# Fitting a minibinder to the loops of a stonustoxin-like protein

A tryptophan sits in a surface loop of our target, a stonustoxin subunit alpha-like protein. It shares its site with a pair of valines, several basic side chains and a glycine-rich loop. A 66-residue minibinder lays its second and third helices across this patch.

Target: MASEKKASPFAGKPFTPGEIYDVKKEELTKIAEDLTMDPDTVNNQLTLSQGNKKATNGAWQKYPPRPERFVVHPEVFAKESLKGIHYWEVEWSDTPKESVYVGVAYGSIDRKSGGSCTEFGNNSKSWVFGQTAEPTSEPRLRAYYNGKVWEGPFPSGGCKVVGVLLDWHSSTLSFYKISGTERVALYRFQTKFTEPVYPCFWVGKSGNYVDLRPVS

Starting binder: MSLETVLEFFKERMDPDYFKGFVEAIKRNEKYFEDDEEEFLDMAIEAAAFYFPDLYDKYVKELFSQ

Modelled complex:
């Protein structure tokens, strides 16, 4: 009996930054996640809208206390914890002065303490990829894990929609620029996942947003 | 009542790492209340509820009785 079949249109292909993958939508749908953001975890700086598919940084929200709520940083989890192979797409704001990060984190991450243990990417329980810019310079891509940063050039033509591929058993988390049917490889974490992970979002400064898109 | 009074009150009642997070959370949001010190103080006291789900009402009563 076959124990497992290839479950991803990216399987068997090496990850090479800058490489272009032309992936059929029907293959993506097999691993696509229809995520929503979890209103019990959302930080008070973030407003959820569009059926909990969009988080926008802005005025303080008077959310009720919850044990699972992020209290310190402008962070939110998706409602689903994941193992296996999953794919989702995120549109993020293109404000060059601000930072927006997306990725995964363990549910056991600290929600309330000061310092690095509560900030996505600055501890051993979270992995994030995103963008940042100084006011007068080009935006940059950044990936954070355990306080370690990778920085790379922003892709030509911009990067408005990012695809995220989780392969929990292979312990990889990969990020692609989405342009029509093309997926351009941006960055991959190779790590060791020991817990189920939540898709997660860090949304800096007022007016910035992340928006969970249907797989295109 | 001053923010300093609120902070000293909860500092005595929180785990030190939690208190650091409490202060960071309050100060991160100060810009949204820049012209309303009363509302900012109210937000700071409300933020304590995230750290004391069972004791919050008791502690708020104690705070205002000082």
């Amino acid at each position: 009996m076959a124990s497992e079949k290839k479950a991803s249109p990216f399987a068997g292909k090496p990850f090479t930054p800058g490489e272009i993958y032309d992936v059929k939508k029907e293959e993506l749908t097999k691993i696509a996640e229809d995520l929503t953001m979890d209103p019990d975890t959302v930080n008070n700086q973030l407003t959820l809208s569009q059926g909990n598919k969009k988080a926008t940084n802005g005025a303080w929200q008077k959310y009720p206390p919850r044990p699972e709520r992020f209290v310190v940083h402008p962070e939110v989890f998706a409602k689903e914890s994941l193992k296996g192979i999953h794919y989702w797409e995120v549109e993020w704001s293109d404000t060059p002065k601000e930072s927006v990060y997306v990725g995964v984190a363990y549910g056991s991450i600290d929600r309330k303490s000061g310092g690095s243990c509560t900030e996505f990417g600055n501890n051993s329980k979270s992995w994030v990829f995103g963008q940042t810019a100084e006011p007068t310079s080009e935006p940059r891509l950044r990936a954070y894990y355990n306080g370690k940063v990778w920085e790379g050039p922003f892709p030509s033509g911009g990067c408005k929609v990012v695809g995220v591929l989780l392969d929990w058993h292979s312990s990889t988390l990969s990020f692609y620029k989405i342009s029509g049917t093309e997926r351009v490889a941006l960055y991959r974490f190779q790590t060791k996942f020991t817990e189920p992970v939540y898709p997660c979002f860090w949304v800096g400064k007022s007016g910035n947003y992340v928006d969970l898109r249907p797989v295109s | 009542m001053s923010l300093e009074t609120v902070l000293e009150f909860f500092k005595e009642r929180m785990d030190p790492d939690y208190f650091k997070g409490f202060v960071e959370a309050i100060k991160r949001n100060e810009k949204y209340f820049e012209d309303d010190e009363e509302e900012f103080l109210d937000m700071a006291i409300e933020a304590a509820a995230f750290y004391f789900p069972d004791l919050y009402d008791k502690y708020v009563k104690e705070l205002f009785s000082q």

Every structure here is computed, and every verdict on binding is inferred from those models rather than measured. Each mutant is built on the best design so far, the baseline, and compared with it. Edits are always to the binder.

## The glycine-rich loop and the hydrophobic patch

Binder Tyr51, on helix 3, rests against target Val71 and Lys112 and hydrogen-bonds to that lysine's backbone. Is Tyr51Phe a gain or a loss for binding?

Prediction: seemingly neither. Phenylalanine loses the hydrogen bond but keeps the packing, which suggests that the ring matters more than the hydroxyl. The baseline keeps its tyrosine.

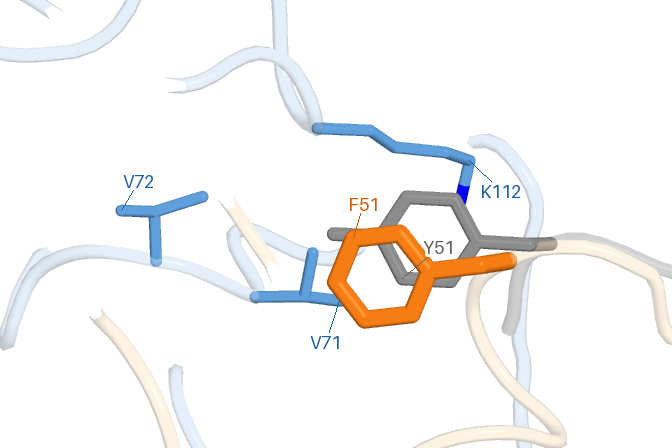
Tyr51Phe, with the old side chain in gray, the new one in orange, and target Val71, Val72 and Lys112 in blue. In every panel, a dashed line is a polar contact in that particular model; the discussion ignores those that don't recur across predictions.

On helix 2, binder Asp17 shares a backbone-to-backbone hydrogen bond with target Gly114. Is Asp17Val likely to reinforce the interaction?

Prediction: no, it likely undermines it, and the edit is dropped. The mutant has no reliable modelled position on the target. Valine has the same backbone groups, but its branched, nonpolar side chain may disfavor the local shape that the bond needs.

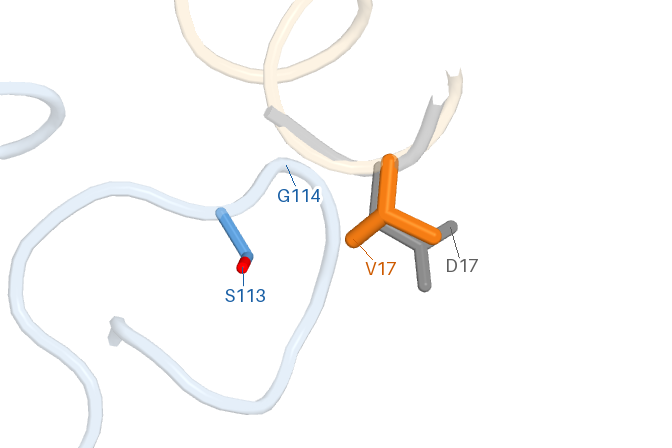
Asp17Val beside target Ser113 and Gly114.

Binder Tyr32 lies over target Gly58 and Ala59, hydrogen-bonding to Asn57 and the Gly58 backbone, while binder Met43 touches target Trp60. True or false: Tyr32Asn with Met43Phe changes binding very little.

Prediction: false; binding deteriorates, and the placement becomes uncertain. Asparagine may be too short to reach the tyrosine's partners, or phenylalanine too rigid beside the tryptophan. Neither edit is kept.

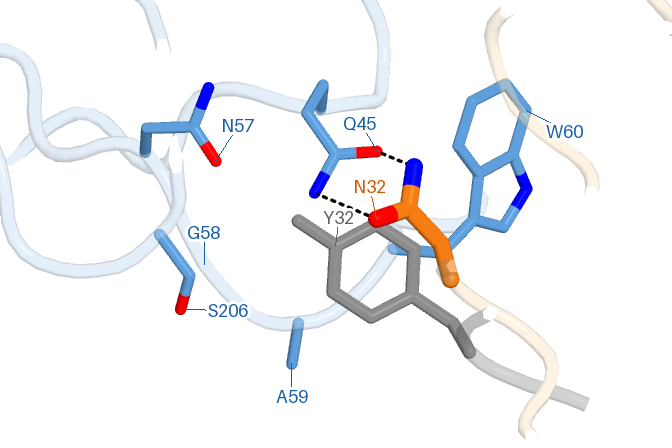
Tyr32Asn near target Asn57, Gly58, Ala59 and Trp60.

Binder Phe50 nestles against target Pro65, Arg69 and Val71, and its backbone hydrogen-bonds to target Lys112. Does Phe50Trp strengthen, weaken or preserve binding?

Prediction: it weakens binding, by this estimate, so the baseline stands. No dependable contacts emerge, but the larger ring may fit poorly among these loop residues.

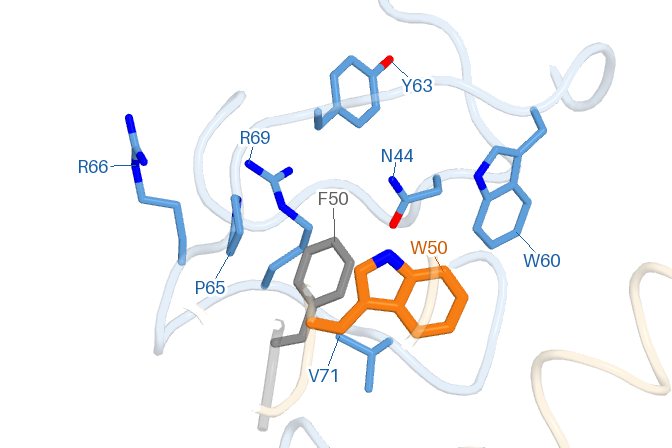
Phe50Trp among target Tyr63, Pro65, Arg69 and Val71.

Tyr51Gln replaces the binder ring lying on target Val71 and Lys112 with a flexible amide. Is that a gain or a loss?

Prediction: seemingly a loss, with no clear docking arrangement, and tyrosine stays. Since phenylalanine is tolerated here, the missing aromatic surface is the likely cause.

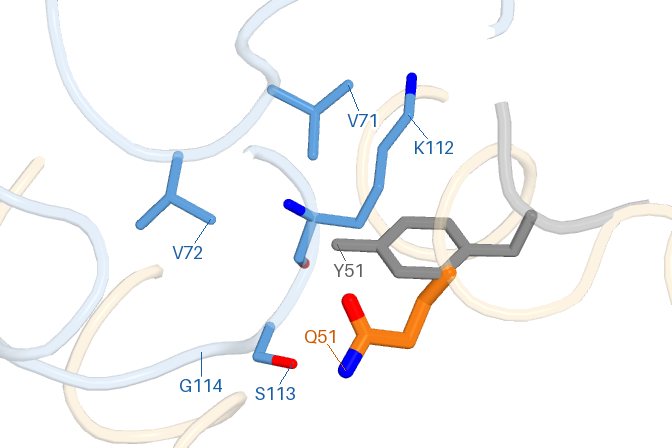
Tyr51Gln with target Val71, Val72 and Lys112.

Binder Lys20 leans on target Gly114. Is reversing its charge with Lys20Glu likely to reinforce the interaction?

Prediction: no, it likely leaves it as is. Glutamate touches the same glycine, so this contact appears indifferent to charge. The baseline is unchanged.

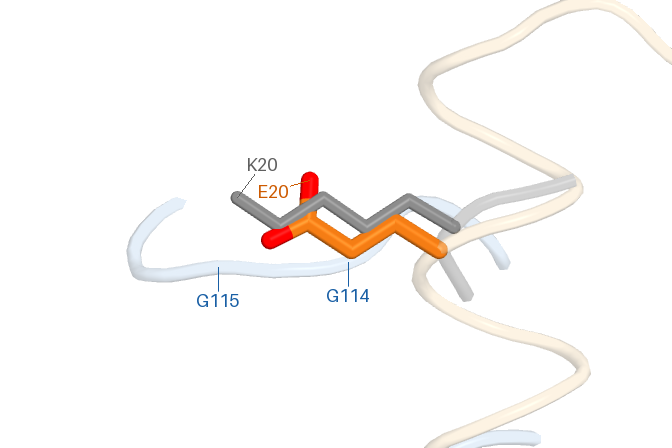
Lys20Glu beside target Gly114 and Gly115.

## Along the face of helix 2

Binder Gly21 only grazes target Val72, Lys112, Ser113 and Gly114. True or false: Gly21Lys makes little difference to binding.

Prediction: false; binding deteriorates, and glycine stays. The model cannot place this mutant convincingly. Having no side chain here probably lets the helix approach the target loop, whereas lysine would get in the way.

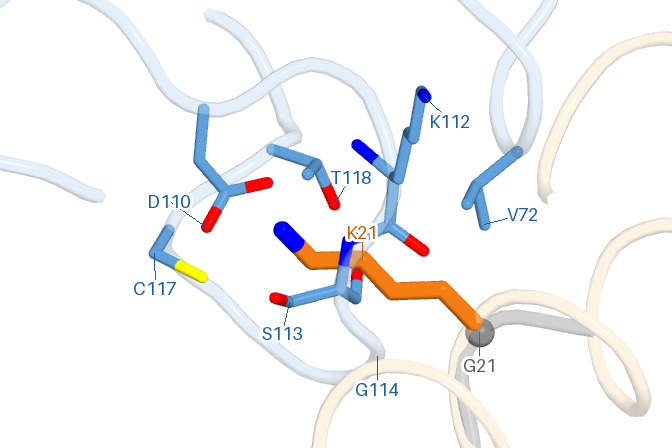
Gly21Lys laid onto the earlier design's pose, near target Val72, Lys112, Ser113 and Gly114.

Binder Lys20 meets target Gly114, and binder Phe33 meets target Trp60. Does Lys20Tyr with Phe33Trp strengthen, weaken or preserve binding?

Prediction: the pair weakens it and is set aside. The bound geometry is unclear. A bigger ring might crowd the target's tryptophan, though either edit could be responsible.

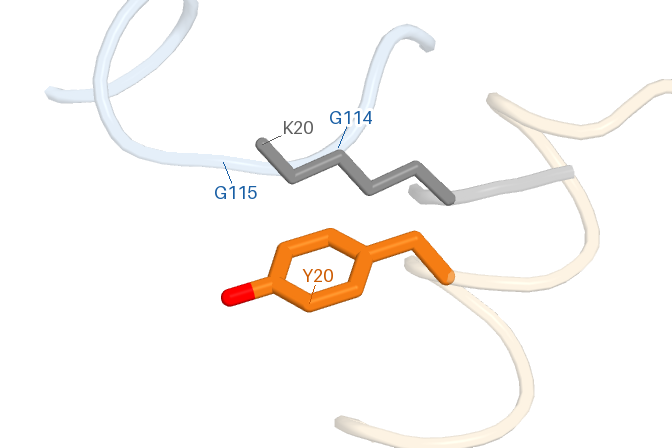
Lys20Tyr next to target Gly114 and Gly115.

Binder Tyr18 lies against target Lys112 and Ser113, while binder Phe22 has no lasting contact with the target. Is Tyr18Phe with Phe22Asp a gain or a loss?

Prediction: seemingly a loss, and both edits are dropped. There is no trustworthy interface to inspect. Aspartate could disturb the binder's own hydrophobic packing, but the lost hydroxyl cannot be ruled out.

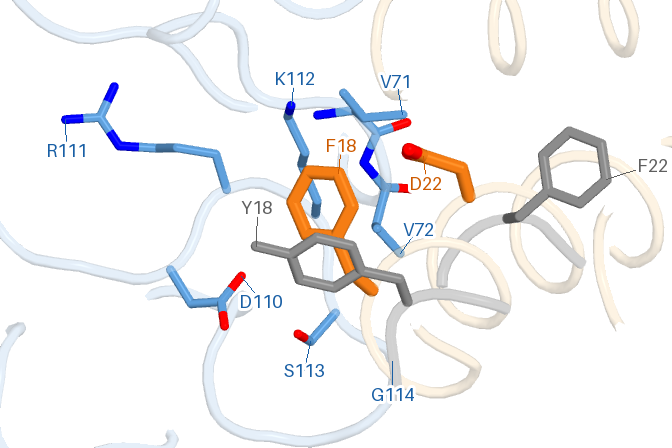
Tyr18Phe and Phe22Asp laid onto the earlier design's pose, with target Val71, Lys112 and Ser113.

Binder Ala25 brushes target Val71 and Val72, a helical turn from binder Phe22, which has no steady target partner. Is Phe22Met with Ala25Leu likely to reinforce the interaction?

Prediction: no, it likely undermines it, and the baseline holds. The mutant finds no settled position. Leucine may be too bulky opposite the valines, or methionine may support the binder's fold less well.

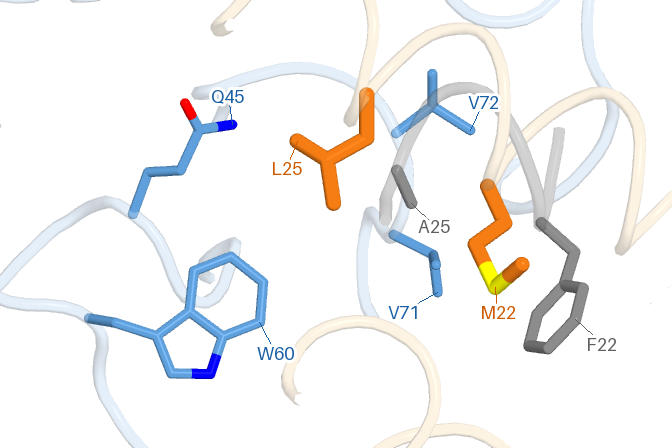
Ala25Leu and Phe22Met with target Gln45, Trp60, Val71 and Val72.

## Where both helices meet the loops

Binder Asp17 bonds through its backbone to target Gly114, and binder Ala49 just reaches target Pro65. True or false: Asp17Ser with Ala49Arg changes binding very little.

Prediction: false; binding improves, and this mutant becomes the baseline. Ser17 keeps the backbone bond and adds a hydrogen bond to target Ser113, while Arg49 lies against the proline. Binder Glu46 now touches target Trp60 as binder Phe33 loses it, and binder Phe50 gains target Tyr63. The small polar serine, the long arginine or both may explain the gain.

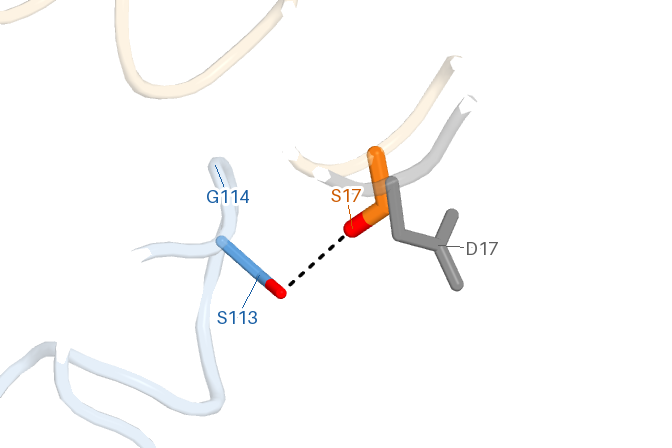
Asp17Ser beside target Ser113 and Gly114.

Binder Lys20 still touches target Gly114, and binder Ala47 skims target Trp60. Does Lys20Glu with Ala47Leu strengthen, weaken or preserve binding?

Prediction: it strengthens binding, by this estimate, and both edits join the baseline. Glu20 keeps the glycine contact, and Leu47 presses against the tryptophan. Binder Arg28 and Asn29 gain hydrogen bonds to target Gln45. Meanwhile, binder Arg28 loses its bond to target Val72, binder Tyr32 leaves target Ser206, and binder Lys31 nears the like-charged target Lys205. Lys20Glu alone makes little difference on the starting design, so leucine's extra hydrophobic surface is the likelier contributor.

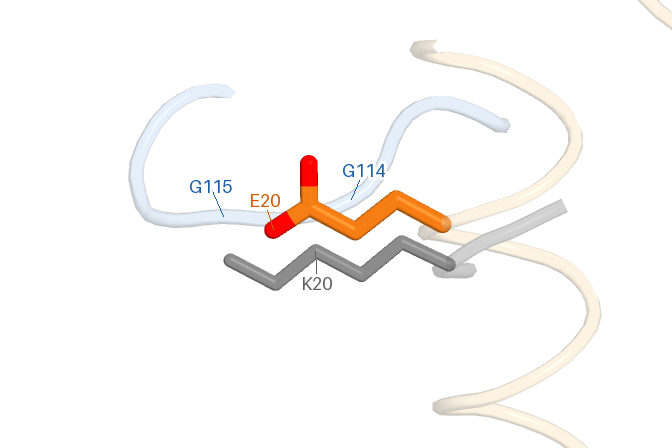
Lys20Glu with target Gly114 and Gly115.

In this baseline, binder Tyr51 retains its packing against target Val71 and Lys112 and its bond to the lysine's backbone. Is Tyr51Arg a gain or a loss?

Prediction: seemingly a large loss, with no credible docked structure, and tyrosine stays. Arginine removes the ring and probably brings a positive charge close to the target's lysine.

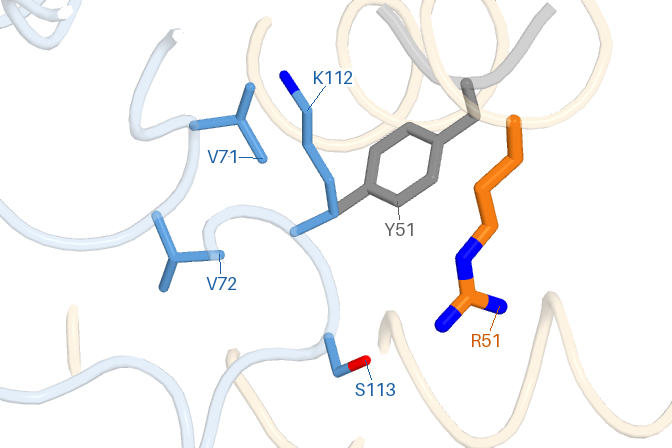
Tyr51Arg near target Val71, Val72, Lys112 and Ser113.

Binder Tyr18 covers target Lys112 and Ser113, while binder Tyr32 touches target Gln45 and Gly58 and hydrogen-bonds to Asn57. Is Tyr18Gln with Tyr32Asn likely to reinforce the interaction?

Prediction: no, it likely undermines it severely, and neither edit is kept. The new contacts cannot be read reliably. Smaller amides probably fail to replace the rings' broad surfaces, though each edit's share is unknown.

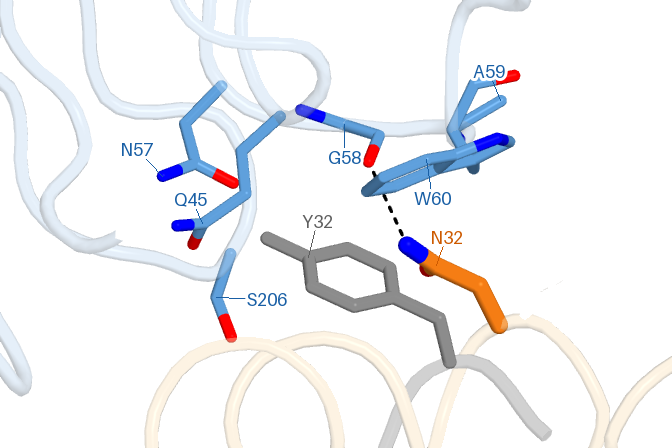
Tyr32Asn among target Gln45, Asn57, Gly58 and Trp60.

Binder Gly21 sits lightly against target Val72 and the stretch from Lys112 to Gly114, and binder Met43 rests on target Trp60. True or false: Gly21Ser with Met43Leu hardly changes binding.

Prediction: false; binding deteriorates sharply, and the pair is dropped. The binder's placement is doubtful. Even serine may be too large at position 21, or branched leucine may not reproduce methionine's fit.

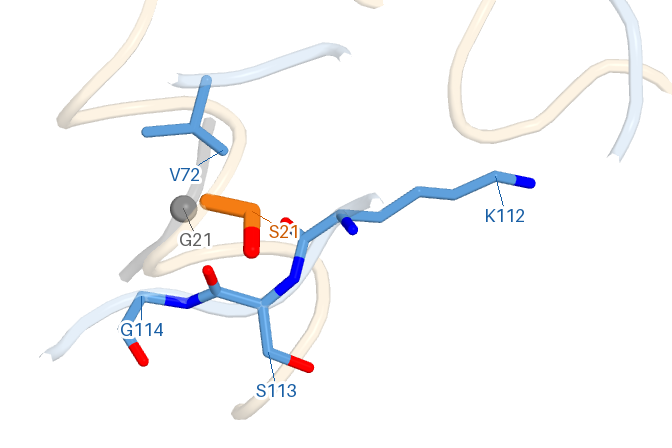
Gly21Ser laid onto the earlier design's pose, with target Val72, Lys112, Ser113 and Gly114.

## Around the valines and their neighboring loops

Binder Glu24 touches target Val72 and Gly114 and hydrogen-bonds to the Gly115 backbone, while binder Tyr51 engages target Val71 and Lys112. Does Glu24Asp with Tyr51Ala strengthen, weaken or preserve binding?

Prediction: it weakens binding greatly, leaving no well-defined complex, so the baseline stands. Losing the ring would fit the other results at position 51, but the shorter aspartate may also miss its backbone partner.

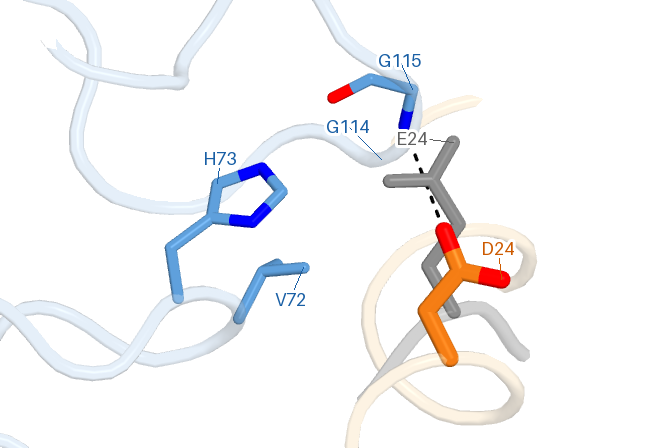
Glu24Asp near target Val72, His73, Gly114 and Gly115.

Binder Phe50 now contacts target Asn44, Pro64, Pro65, Arg69 and Val71, with its backbone bonded to target Lys112. Is Phe50Glu a gain or a loss?

Prediction: seemingly a large gain, and the edit enters the baseline. Glu50 keeps the backbone bond and still touches target Pro65, Arg69 and Val71. It adds salt bridges to target Arg69 and Lys112 and a hydrogen bond to the backbone of target Arg66. Elsewhere, binder Ala25 and Arg28 settle against target Val71 and Val72 respectively, and binder Tyr32 bonds to target Gln45. Binder Ser17 loses its bond to target Ser113, and binder Glu24 leaves target Gly114.

The likely lesson is that this pocket, bordered by positive charges, suits an acid better than either aromatic ring tried here.

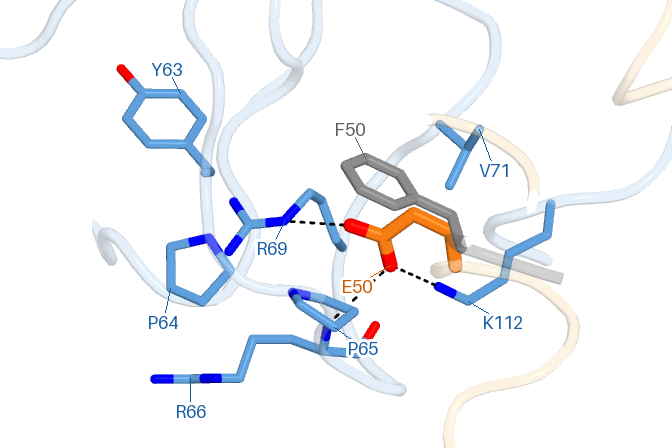
Phe50Glu among target Pro65, Arg66, Arg69, Val71 and Lys112.

Binder Glu20 now makes only glancing contact with target Gly114. Is Glu20Gln likely to reinforce the interaction?

Prediction: no, it likely leaves it much the same, and glutamate stays. Gln20 rests against the glycine, and binder Glu24 shifts its packing from target Val72 to Gly114. Charge again seems unimportant at position 20.

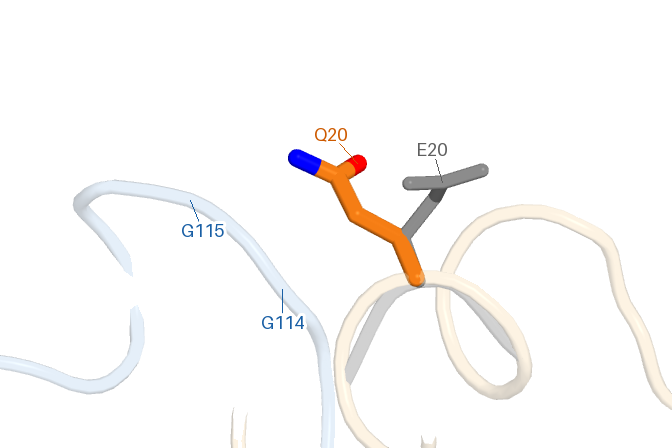
Glu20Gln beside target Gly114 and Gly115.

## The whole interface

The best design overall carries Asp17Ser, Lys20Glu, Ala47Leu, Ala49Arg and Phe50Glu. It is predicted to bind far better than the starting binder, and its interface is modelled with confidence.

Final binder: MSLETVLEFFKERMDPSYFEGFVEAIKRNEKYFEDDEEEFLDMAIELAREYFPDLYDKYVKELFSQ

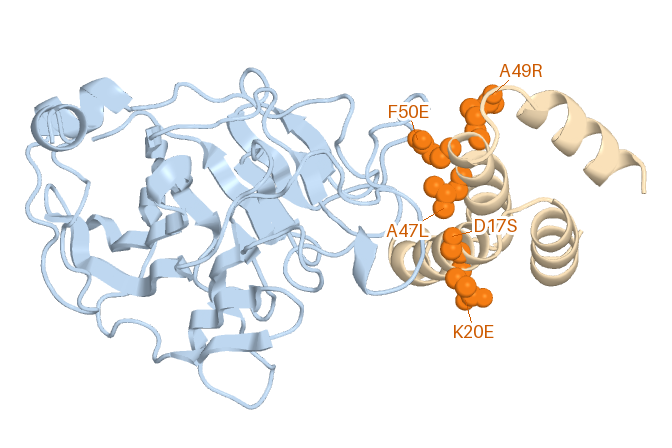
The final complex, with the target in pale blue, the binder in pale orange and the side chains that differ from the start as orange spheres.

What does this target want? On binder helix 3, the predictions most clearly favor glutamate at 50, paired with target Arg69 and Lys112, and an aromatic ring at 51, against target Val71 and Lys112. Leucine at 47, which ends up on target Val71, and arginine at 49, on target Pro65, are also favored, though each only as part of a double edit.

On binder helix 2, the predictions favor a small polar residue at 17, whose backbone bonds to target Gly114, and glycine at 21. Position 20 accepts lysine, glutamate or glutamine. The favored design also keeps Tyr18 and Glu24 along the target's glycine-rich loop, bonds Arg28, Asn29 and Tyr32 to target Gln45, and surrounds target Trp60 with binder Asn29, Tyr32, Met43 and, once again, Phe33. No single edit establishes what any of these is worth.

The predictions argue against removing the ring at binder position 51, and against tryptophan at 50, valine at 17 or lysine at 21. Less directly, the double edits caution against shrinking the binder's tyrosines at 18 and 32, adding bulk at 25 or 33, or replacing its Phe22 or Met43.